Designing a minibinder against ribose 5-phosphate isomerase B

The starting design is a 63-residue minibinder that rests two helices against its target, ribose 5-phosphate isomerase B. All structures and outcomes described here are computed predictions, and none comes from an experiment.

Target sequence: MKIAIGSDHAGFPYKDPIVARLKERGIDVIDVGTASTASTDYPIYAFRVADAVAAKHADLGVLICGTGIGMSIAANKVQGIRAGAVQSAFAASAVREHNDCNVLCVGSRTNTLPEVLSFVDAWLDATPATGERHTKRIRMISDYEGGNK

Starting design: QLSARSRASRRARSAEAMRYYYAILDRLGQKRRNGEPLTEEDLEADQEAEEFFEELARRRRQQ

This is the structural model for those sequences.
């Protein structure tokens, strides 16, 4: 399994611990930046992660900013991406199980590092939904972003 | 006069370019985590990667 990870300056302090956690689980990681706490524009890294996942250069993605919300907004502009911003382990599990989330977005200003590590674990441990009601709704979203209704 | 073979060749080279530049970003991140200084070659590679991702974003806006 290969996961692309990116952050802006607010998320940067959480990135290395998350990379270490992923590697402990036997996951290959692609770190797309940022490289410091110097102020930067979060869409740059959201698009790098989202593009890697959409092109199948990575299986999944993780994005960190202050709240995770901006990252999810930007990543969701990339076709095929289902990014979810979460603030609980329950939401991290649910967004994988119900929405087949392929990009997890978390916040360094809304959650502690131990909490964020638990969200990553919950998301990875969850099984993507196989129920017809979930797959139908996911397909509706995919059809809408394709522009053919 | 584009042929099916020519289009497939360009797409294959683009996929290889993506792999190459993501590997550069990850290598530079690994050097940072290890406390290794970046060389002049690393800084040039970083700039090339920046240009590649800017071009990739520009192409998406045109599609």
């Amino acid at each position: 399994m290969k996961i692309a990870i990116g952050s802006d300056h607010a998320g940067f302090p959480y990135k290395d611990p998350i990379v270490a956690r992923l590697k402990e689980r036997g996951i290959d990681v692609i770190d797309v930046g940022t490289a410091s706490t110097a102020s930067t524009d979060y869409p740059i890294y959201a698009f790098r992660v989202a593009d890697a996942v959409a092109a199948k250069h990575a299986d999944l993605g993780v994005l960190i900013c202050g709240t995770g919300i901006g990252m999810s907004i930007a990543a969701n502009k990339v076709q095929g991406i289902r990014a979810g911003a979460v603030q609980s382990a329950f939401a991290a599990s649910a967004v994988r199980e119900h929405n087949d989330c392929n990009v997890l977005c978390v916040g360094s200003r809304t959650n502690t590092l131990p909490e964020v590590l638990s969200f990553v674990d919950a998301w990875l441990d969850a099984t993507p939904a196989t129920g017809e009601r979930h797959t139908k709704r996911i397909r509706m979203i995919s059809d809408y972003e394709g522009g053919n209704k | 006069q584009l042929s099916a073979r020519s289009r497939a060749s360009r797409r294959a080279r683009s996929a290889e370019a993506m792999r190459y530049y993501y590997a550069i970003l990850d290598r530079l991140g690994q050097k940072r985590r290890n406390g290794e200084p970046l060389t002049e070659e690393d800084l040039e590679a970083d700039q090339e990667a920046e240009e590649f991702f800017e071009e990739l974003a520009r192409r998406r806006r045109q599609q």

The binder's first helix makes most of the contacts. M18 and R19 lie against target H57, while Y22, L25 and D26 cover a patch around target I30, D31, V32 and R48. Further along, Q30 reaches target K23, and R32 and R33 face the acidic target residues D16 and D31. From the second helix, E50 and F53 meet target R48, and R60 pairs with target D51. Each trial mutates the best design so far, and residues belong to the binder unless marked as the target's.

1. Q30D+R32E changes two first-helix residues: Q30 hydrogen-bonds to target K23, and R32 forms salt bridges with target D16 and D31 while resting on target F12 and A35. Is the variant predicted to hold on more firmly than the start? No, far less firmly. It finds no reliable placement, plausibly because glutamate at position 32 would face two acidic side chains.

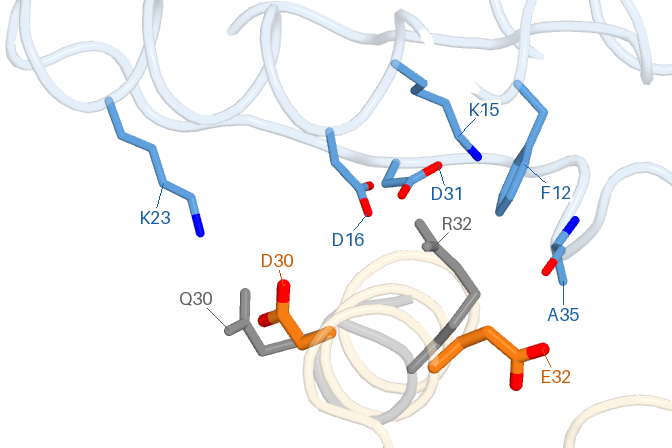
Q30D+R32E laid onto the earlier pose, with old side chains in gray, new ones in orange, and target F12, K15, D16, K23, D31 and A35 in blue. Dashes in these pictures mark polar contacts in a single prediction; the description keeps to bonds found in a majority of the models.

2. In the first helix, R19 lies against target H57 and G29 grazes target D31. Is R19Y+G29R expected to bind worse than the start? Yes, far worse. No dependable bound arrangement emerges. Arginine may be too bulky for the space beside position 29, though the tyrosine could also contribute.

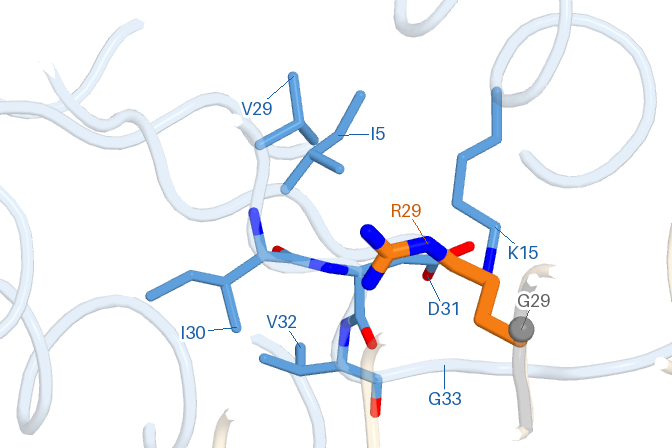
G29R laid onto the earlier pose, near target K15, I30, D31 and V32.

3. Q30D+E50N alters the hydrogen bond from Q30 to target K23 and the salt bridge from E50, in the second helix, to target R48. Does it count as a predicted gain in binding? Yes, and both mutations are carried forward. D30 forms a salt bridge with target K23, N50 hydrogen-bonds to target R48, and R33 adds a salt bridge to target D16 and packing against target D31. The new charge pairs may explain the gain, although neither mutation is isolated. Since Q30D is tolerated here, R32E looks the likelier cause of the loss in trial 1.

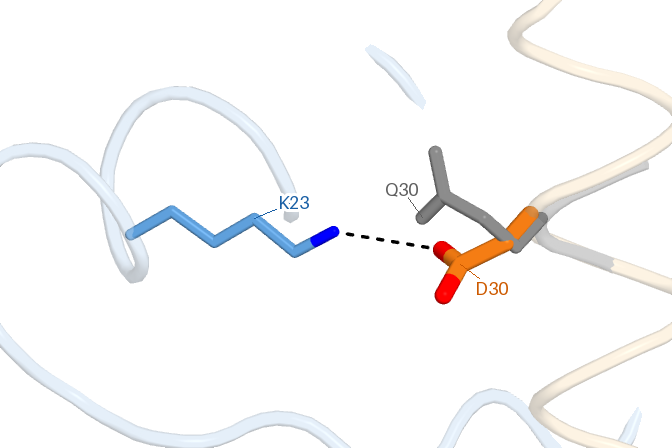
Q30D beside target K23.

4. A15S+R32Q replaces A15, which brushes target H57 from the first helix, and R32, the partner of target D16 and D31. Is this favorable or unfavorable for predicted binding? Strongly unfavorable. The binder cannot be placed with confidence. Glutamine can hydrogen-bond but has no charge, so lost salt bridges are a likely cause.

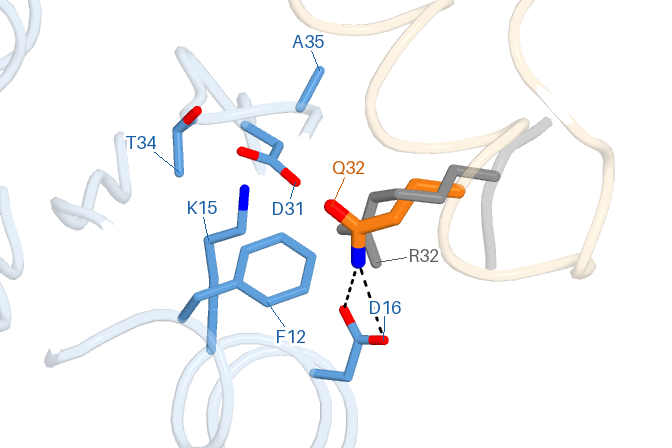
R32Q among target F12, K15, D16, D31 and A35.

5. A15I+L25I changes A15, at the edge of target H57, and L25, which sits against target V32 and R48 from the first helix. True or false: its modelled binding about equals that of the best design so far? False; it is far worse. I15 makes no lasting contact, and I25 keeps only target V32. M18 also leaves target H57, and D26 loses its backbone-to-backbone hydrogen bond with target D31. Isoleucine branches closer to the backbone than leucine, which may spoil the fit at position 25.

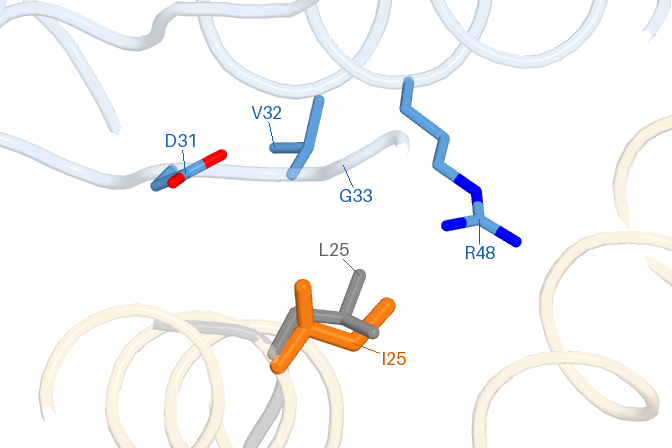
L25I with target D31, V32, G33 and R48.

6. R33 forms salt bridges with target D16 and D31 and leans on target V19, while R60 pairs with target D51. Would R33L+R60H be expected to grip more firmly? No, much less firmly. The variant has no convincing pose. Leucine is uncharged and histidine mostly so, which probably costs both helices their salt bridges at these positions.

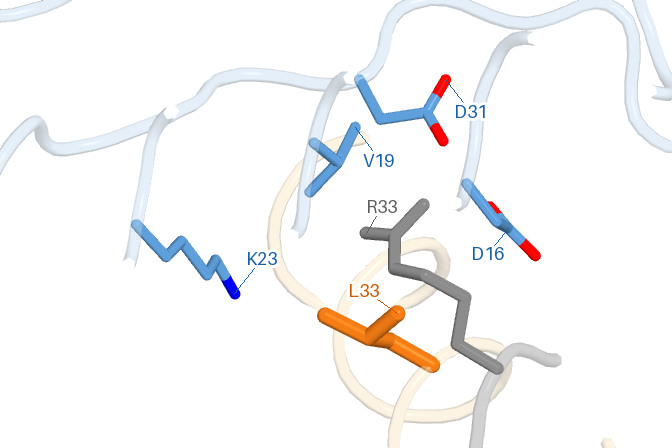
R33L with target D16, V19, K23 and D31.

7. L25W+R32K enlarges the residue on target V32 and R48 and shortens the one bridging target D16 and D31. Is predicted binding worse than for the best design so far? Yes, worse. W25 keeps both partners, but K32 retains only the salt bridge to target D16. D26 gains a salt bridge to target K2 while losing its backbone-to-backbone bond with target D31. Lysine may preserve part of arginine's role without matching its broad, flat tip, though the tryptophan could also shift the helix.

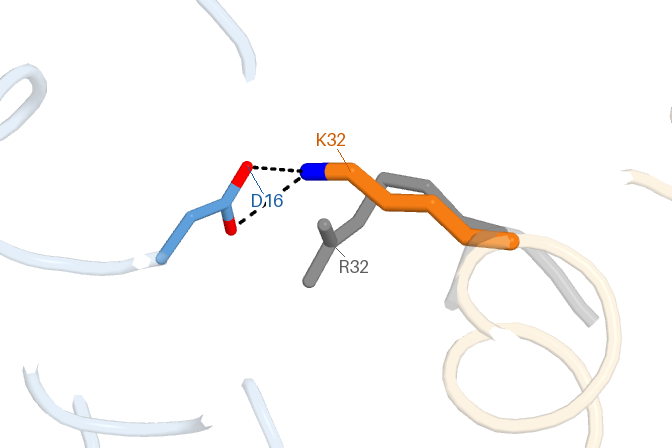
R32K and target D16, with the old binder laid onto the new pose.

8. D26, in the first helix, rests on target I30 and hydrogen-bonds to the backbone of target D31, while N50 hydrogen-bonds to target R48. Should D26Y+N50L be considered a predicted gain in binding? No, it is a large loss. No trustworthy pose results. Tyrosine may be too large to sit against the target strand, and leucine's side chain cannot hydrogen-bond.

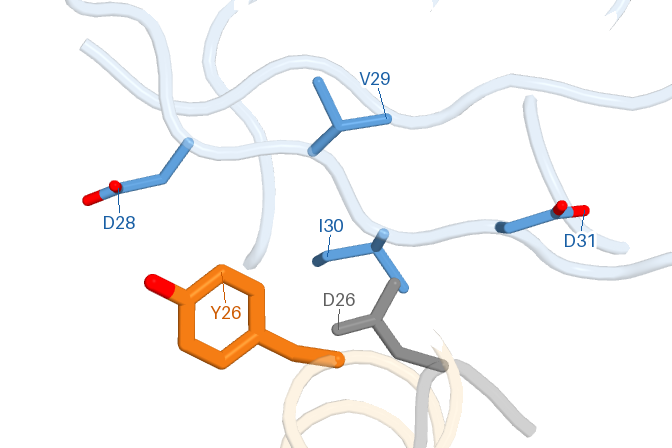
D26Y beside target D28, V29, I30 and D31.

9. R33K+N50Q makes conservative changes to R33, which contacts target D16, V19 and D31, and to N50, the partner of target R48. Does modelled binding benefit or suffer? It suffers greatly. K33 keeps both salt bridges but trades its former packing for target F12, and Q50 has no stable contact. D26 also loses target I30 and its backbone-to-backbone bond with target D31. Side-chain shape and length appear to matter even when charge is preserved.

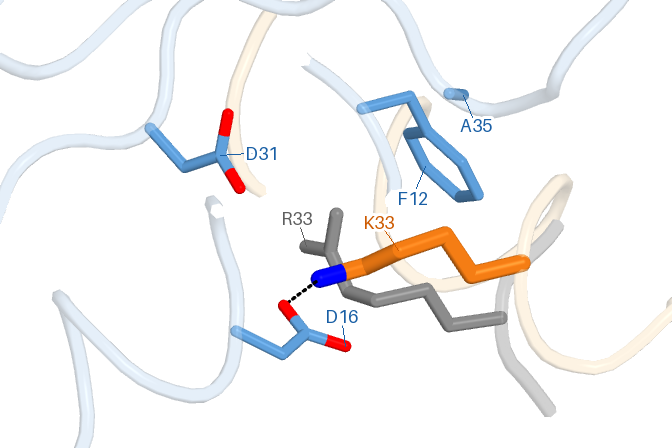
R33K with target F12, D16, D31 and A35, the old binder laid onto the new pose.

10. D26E+R32Y lengthens the residue bonded to the backbone of target D31 and replaces the arginine paired with target D16 and D31. Is it true that predicted binding stays about equal? No, it is far worse. E26 keeps target I30 and forms a salt bridge with target K2, but the backbone hydrogen bonds disappear. Y32 only skims target F12 and D16. The new charge pair seems a poor exchange for what is lost.

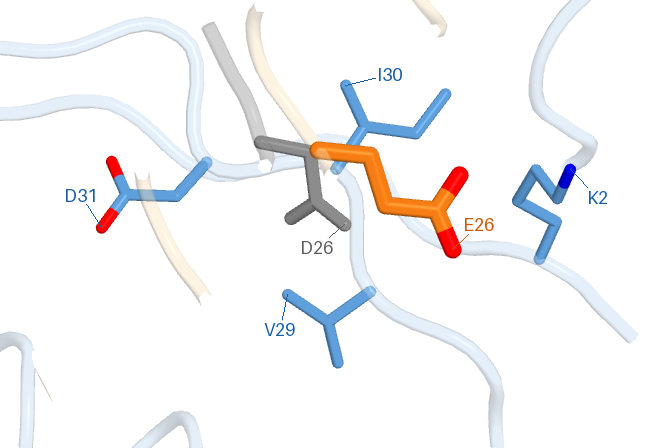
D26E with target K2, V29, I30 and D31.

11. R19 rests on target H57, and R32 spans target F12, D16, D31 and A35. Would R19E+R32I give a firmer predicted hold? No, a far weaker one. The binder's position becomes uncertain. Isoleucine cannot pair with the target's acids, which fits the earlier losses at position 32, although R19E may add to the effect.

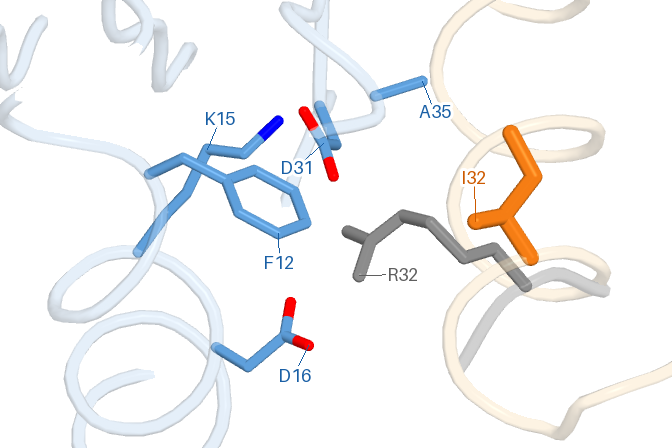
R32I laid onto the earlier pose, with target F12, K15, D16, D31 and A35.

12. R33Q+L56E changes R33, paired with target D16 and D31, and L56, which lightly touches target D51 from the second helix. Is the variant expected to bind worse than the best design so far? Yes, much worse. It has no reliable bound position. Glutamine presumably gives up the salt bridges, and E56 may be repelled by target D51.

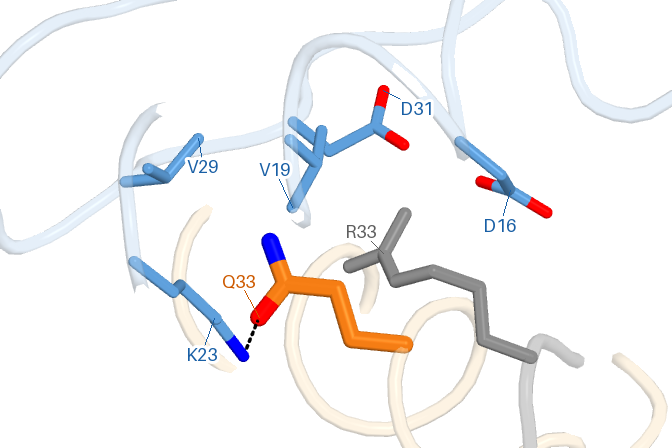
R33Q with target D16, V19, K23, V29 and D31.

13. R19K+D26N changes R19, against target H57, and D26, which lies on target I30 and bonds to the backbone of target D31. Is this a predicted gain in binding? Yes, and both mutations join Q30D+E50N in the best design so far. N26 keeps the aspartate's contacts and adds a hydrogen bond to the backbone of target V29. K19 only grazes target H57, and Y22 stops packing against target R48. Unlike aspartate, asparagine can donate a side-chain hydrogen bond as well as accept one, which may suit the strand, but the two mutations are not tested separately.

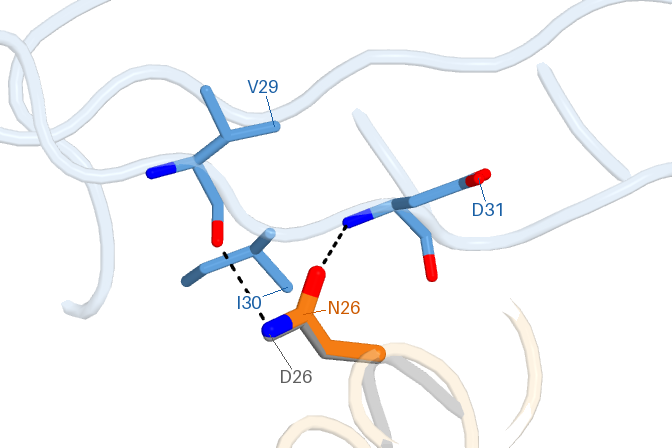
D26N beside target V29, I30 and D31.

14. R33 pairs with target D16 and D31, and F53, in the second helix, lies against target R48. Is R33E+F53D favorable or unfavorable for computed binding? Very unfavorable. No credible pose is found. E33 would probably repel the target's acids, while D53 gives up an aromatic packing surface.

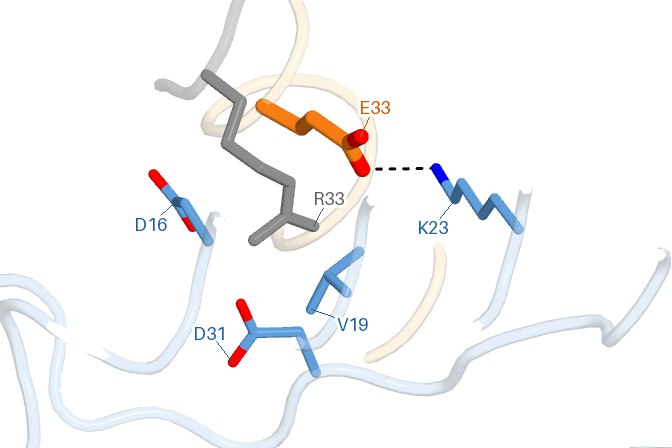
R33E with target D16, V19, K23 and D31.

15. A15D+G29A alters two small residues that just reach target H57 and target D31, respectively. True or false: its predicted binding about equals that of the best design so far? True, and the mutations are not kept. D15 brushes target A55 and H57. A29 packs against target D31, which loses its packing with R33 and its backbone-to-backbone bond with N26. These changes may cancel out.

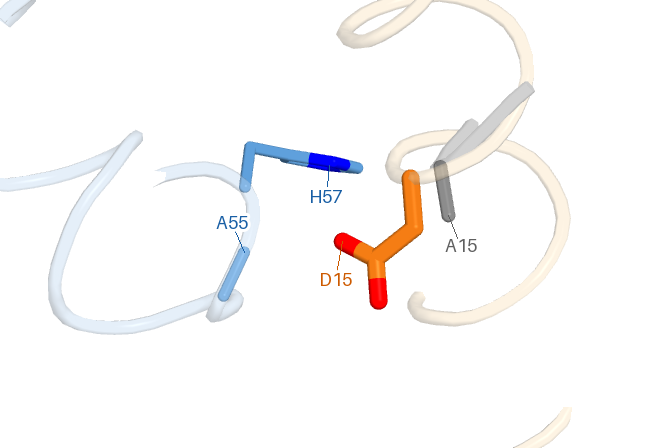
A15D near target A55 and H57.

16. A15 sits at the fringe of target H57, and D46, in the second helix, has no lasting target contact. Would A15D+D46L be expected to hold on more firmly? No, about as firmly as before, so neither mutation is kept. D15 makes a backbone hydrogen bond with target H57, Y22 regains its packing on target R48, and L46 stays out of steady contact. The added contacts do not explain the unchanged outcome.

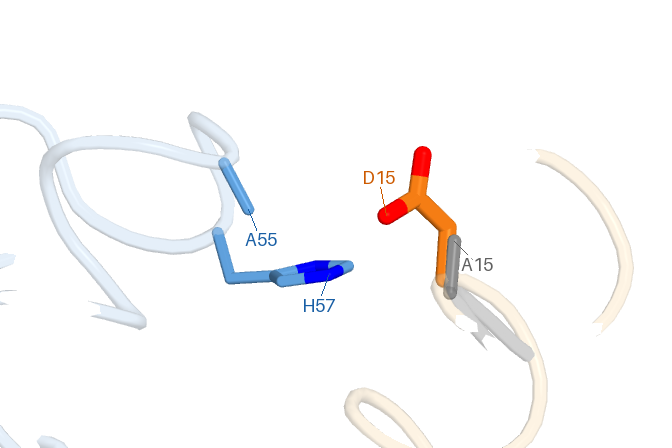
A15D with target A55 and H57.

17. A15K+R32P replaces the alanine near target H57 and the arginine bridging target D16 and D31. Is its modelled binding worse than that of the best design so far? Yes, far worse. Neither new residue holds a target contact. K19 now rests on target H57, but M18 leaves it, and N26 loses its bond to target V29. Besides removing the charge, proline may distort the helix.

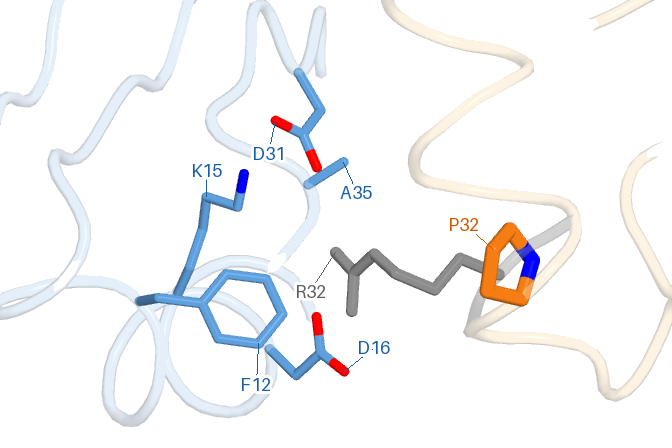
R32P with target F12, K15, D16, D31 and A35.

18. M18, in the first helix, nestles against target D51, A55 and H57, while R32 pairs with target D16 and D31. Does M18H+R32G help or harm predicted binding? It harms it greatly. The variant cannot be positioned reliably. Glycine has no side chain to replace the arginine's contacts, and histidine may fit less well than flexible methionine.

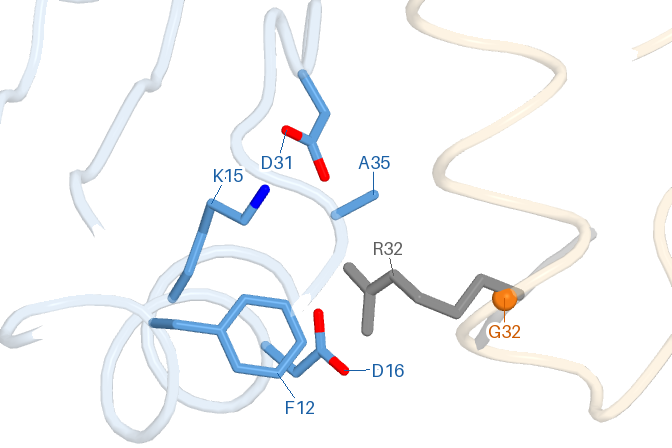
R32G with target F12, K15, D16, D31 and A35.

19. L25V+N26A shortens L25, on target V32 and R48, and N26, bonded to the backbone of target V29 and D31. True or false: predicted binding stays about the same? False; it is worse. V25 reaches only target V32, and A26 rests on target I30 without the hydrogen bonds. Both side chains are probably too short for their former roles.

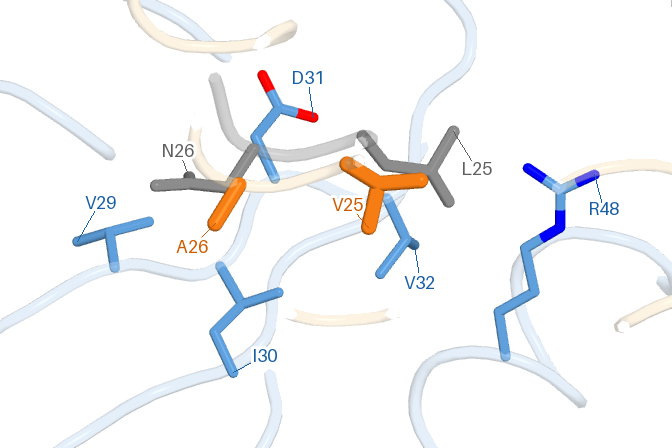
L25V+N26A with target V29, I30, D31, V32 and R48.

The best design overall comes from trial 13 and carries R19K+D26N+Q30D+E50N. It is predicted to bind far better than the start, and its interface is modelled with confidence.

Final design: QLSARSRASRRARSAEAMKYYYAILNRLGDKRRNGEPLTEEDLEADQEANEFFEELARRRRQQ

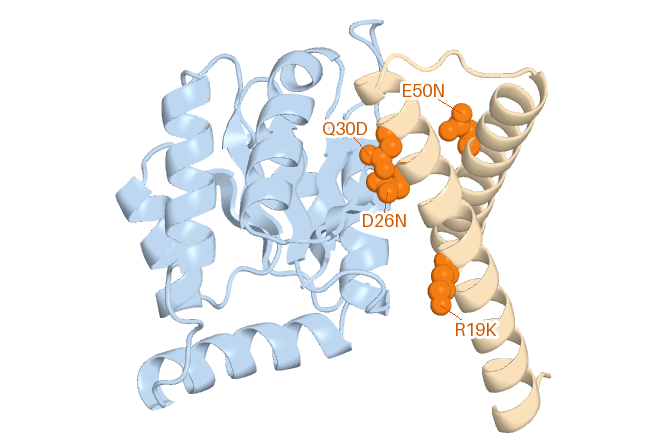
The final complex, with the target in pale blue, the binder in pale orange, and side chains that differ from the start as orange spheres.

The predictions favor arginine at binder positions 32 and 33, where it combines salt bridges to target D16 and D31 with packing on nearby nonpolar residues. Every variant that replaces either arginine fares worse, even with lysine, although each also carries a second mutation. Next to this pair, the favored design uses aspartate at 30 to meet target K23 and asparagine at 26 to hydrogen-bond to the backbone of target V29 and D31.

The rest of the first helix supplies packing, with leucine at 25 across target V32 and R48, Y22 against target I30, V32, A52 and H57, and M18 against target D51, A55 and H57. Y22 is never mutated, so its role is inferred from contacts alone. On the second helix, the favored design offers a short amide at 50 and an aromatic ring at 53 to target R48, and arginine at 60 to target D51.

There appears to be some room for aspartate at 15, lysine at 19, alanine at 29 and leucine at 46. The predictions argue against neutral or acidic residues at 32 and 33, bulky ones at 26 and 29, and isoleucine or valine at 25, both of which lose contact with target R48.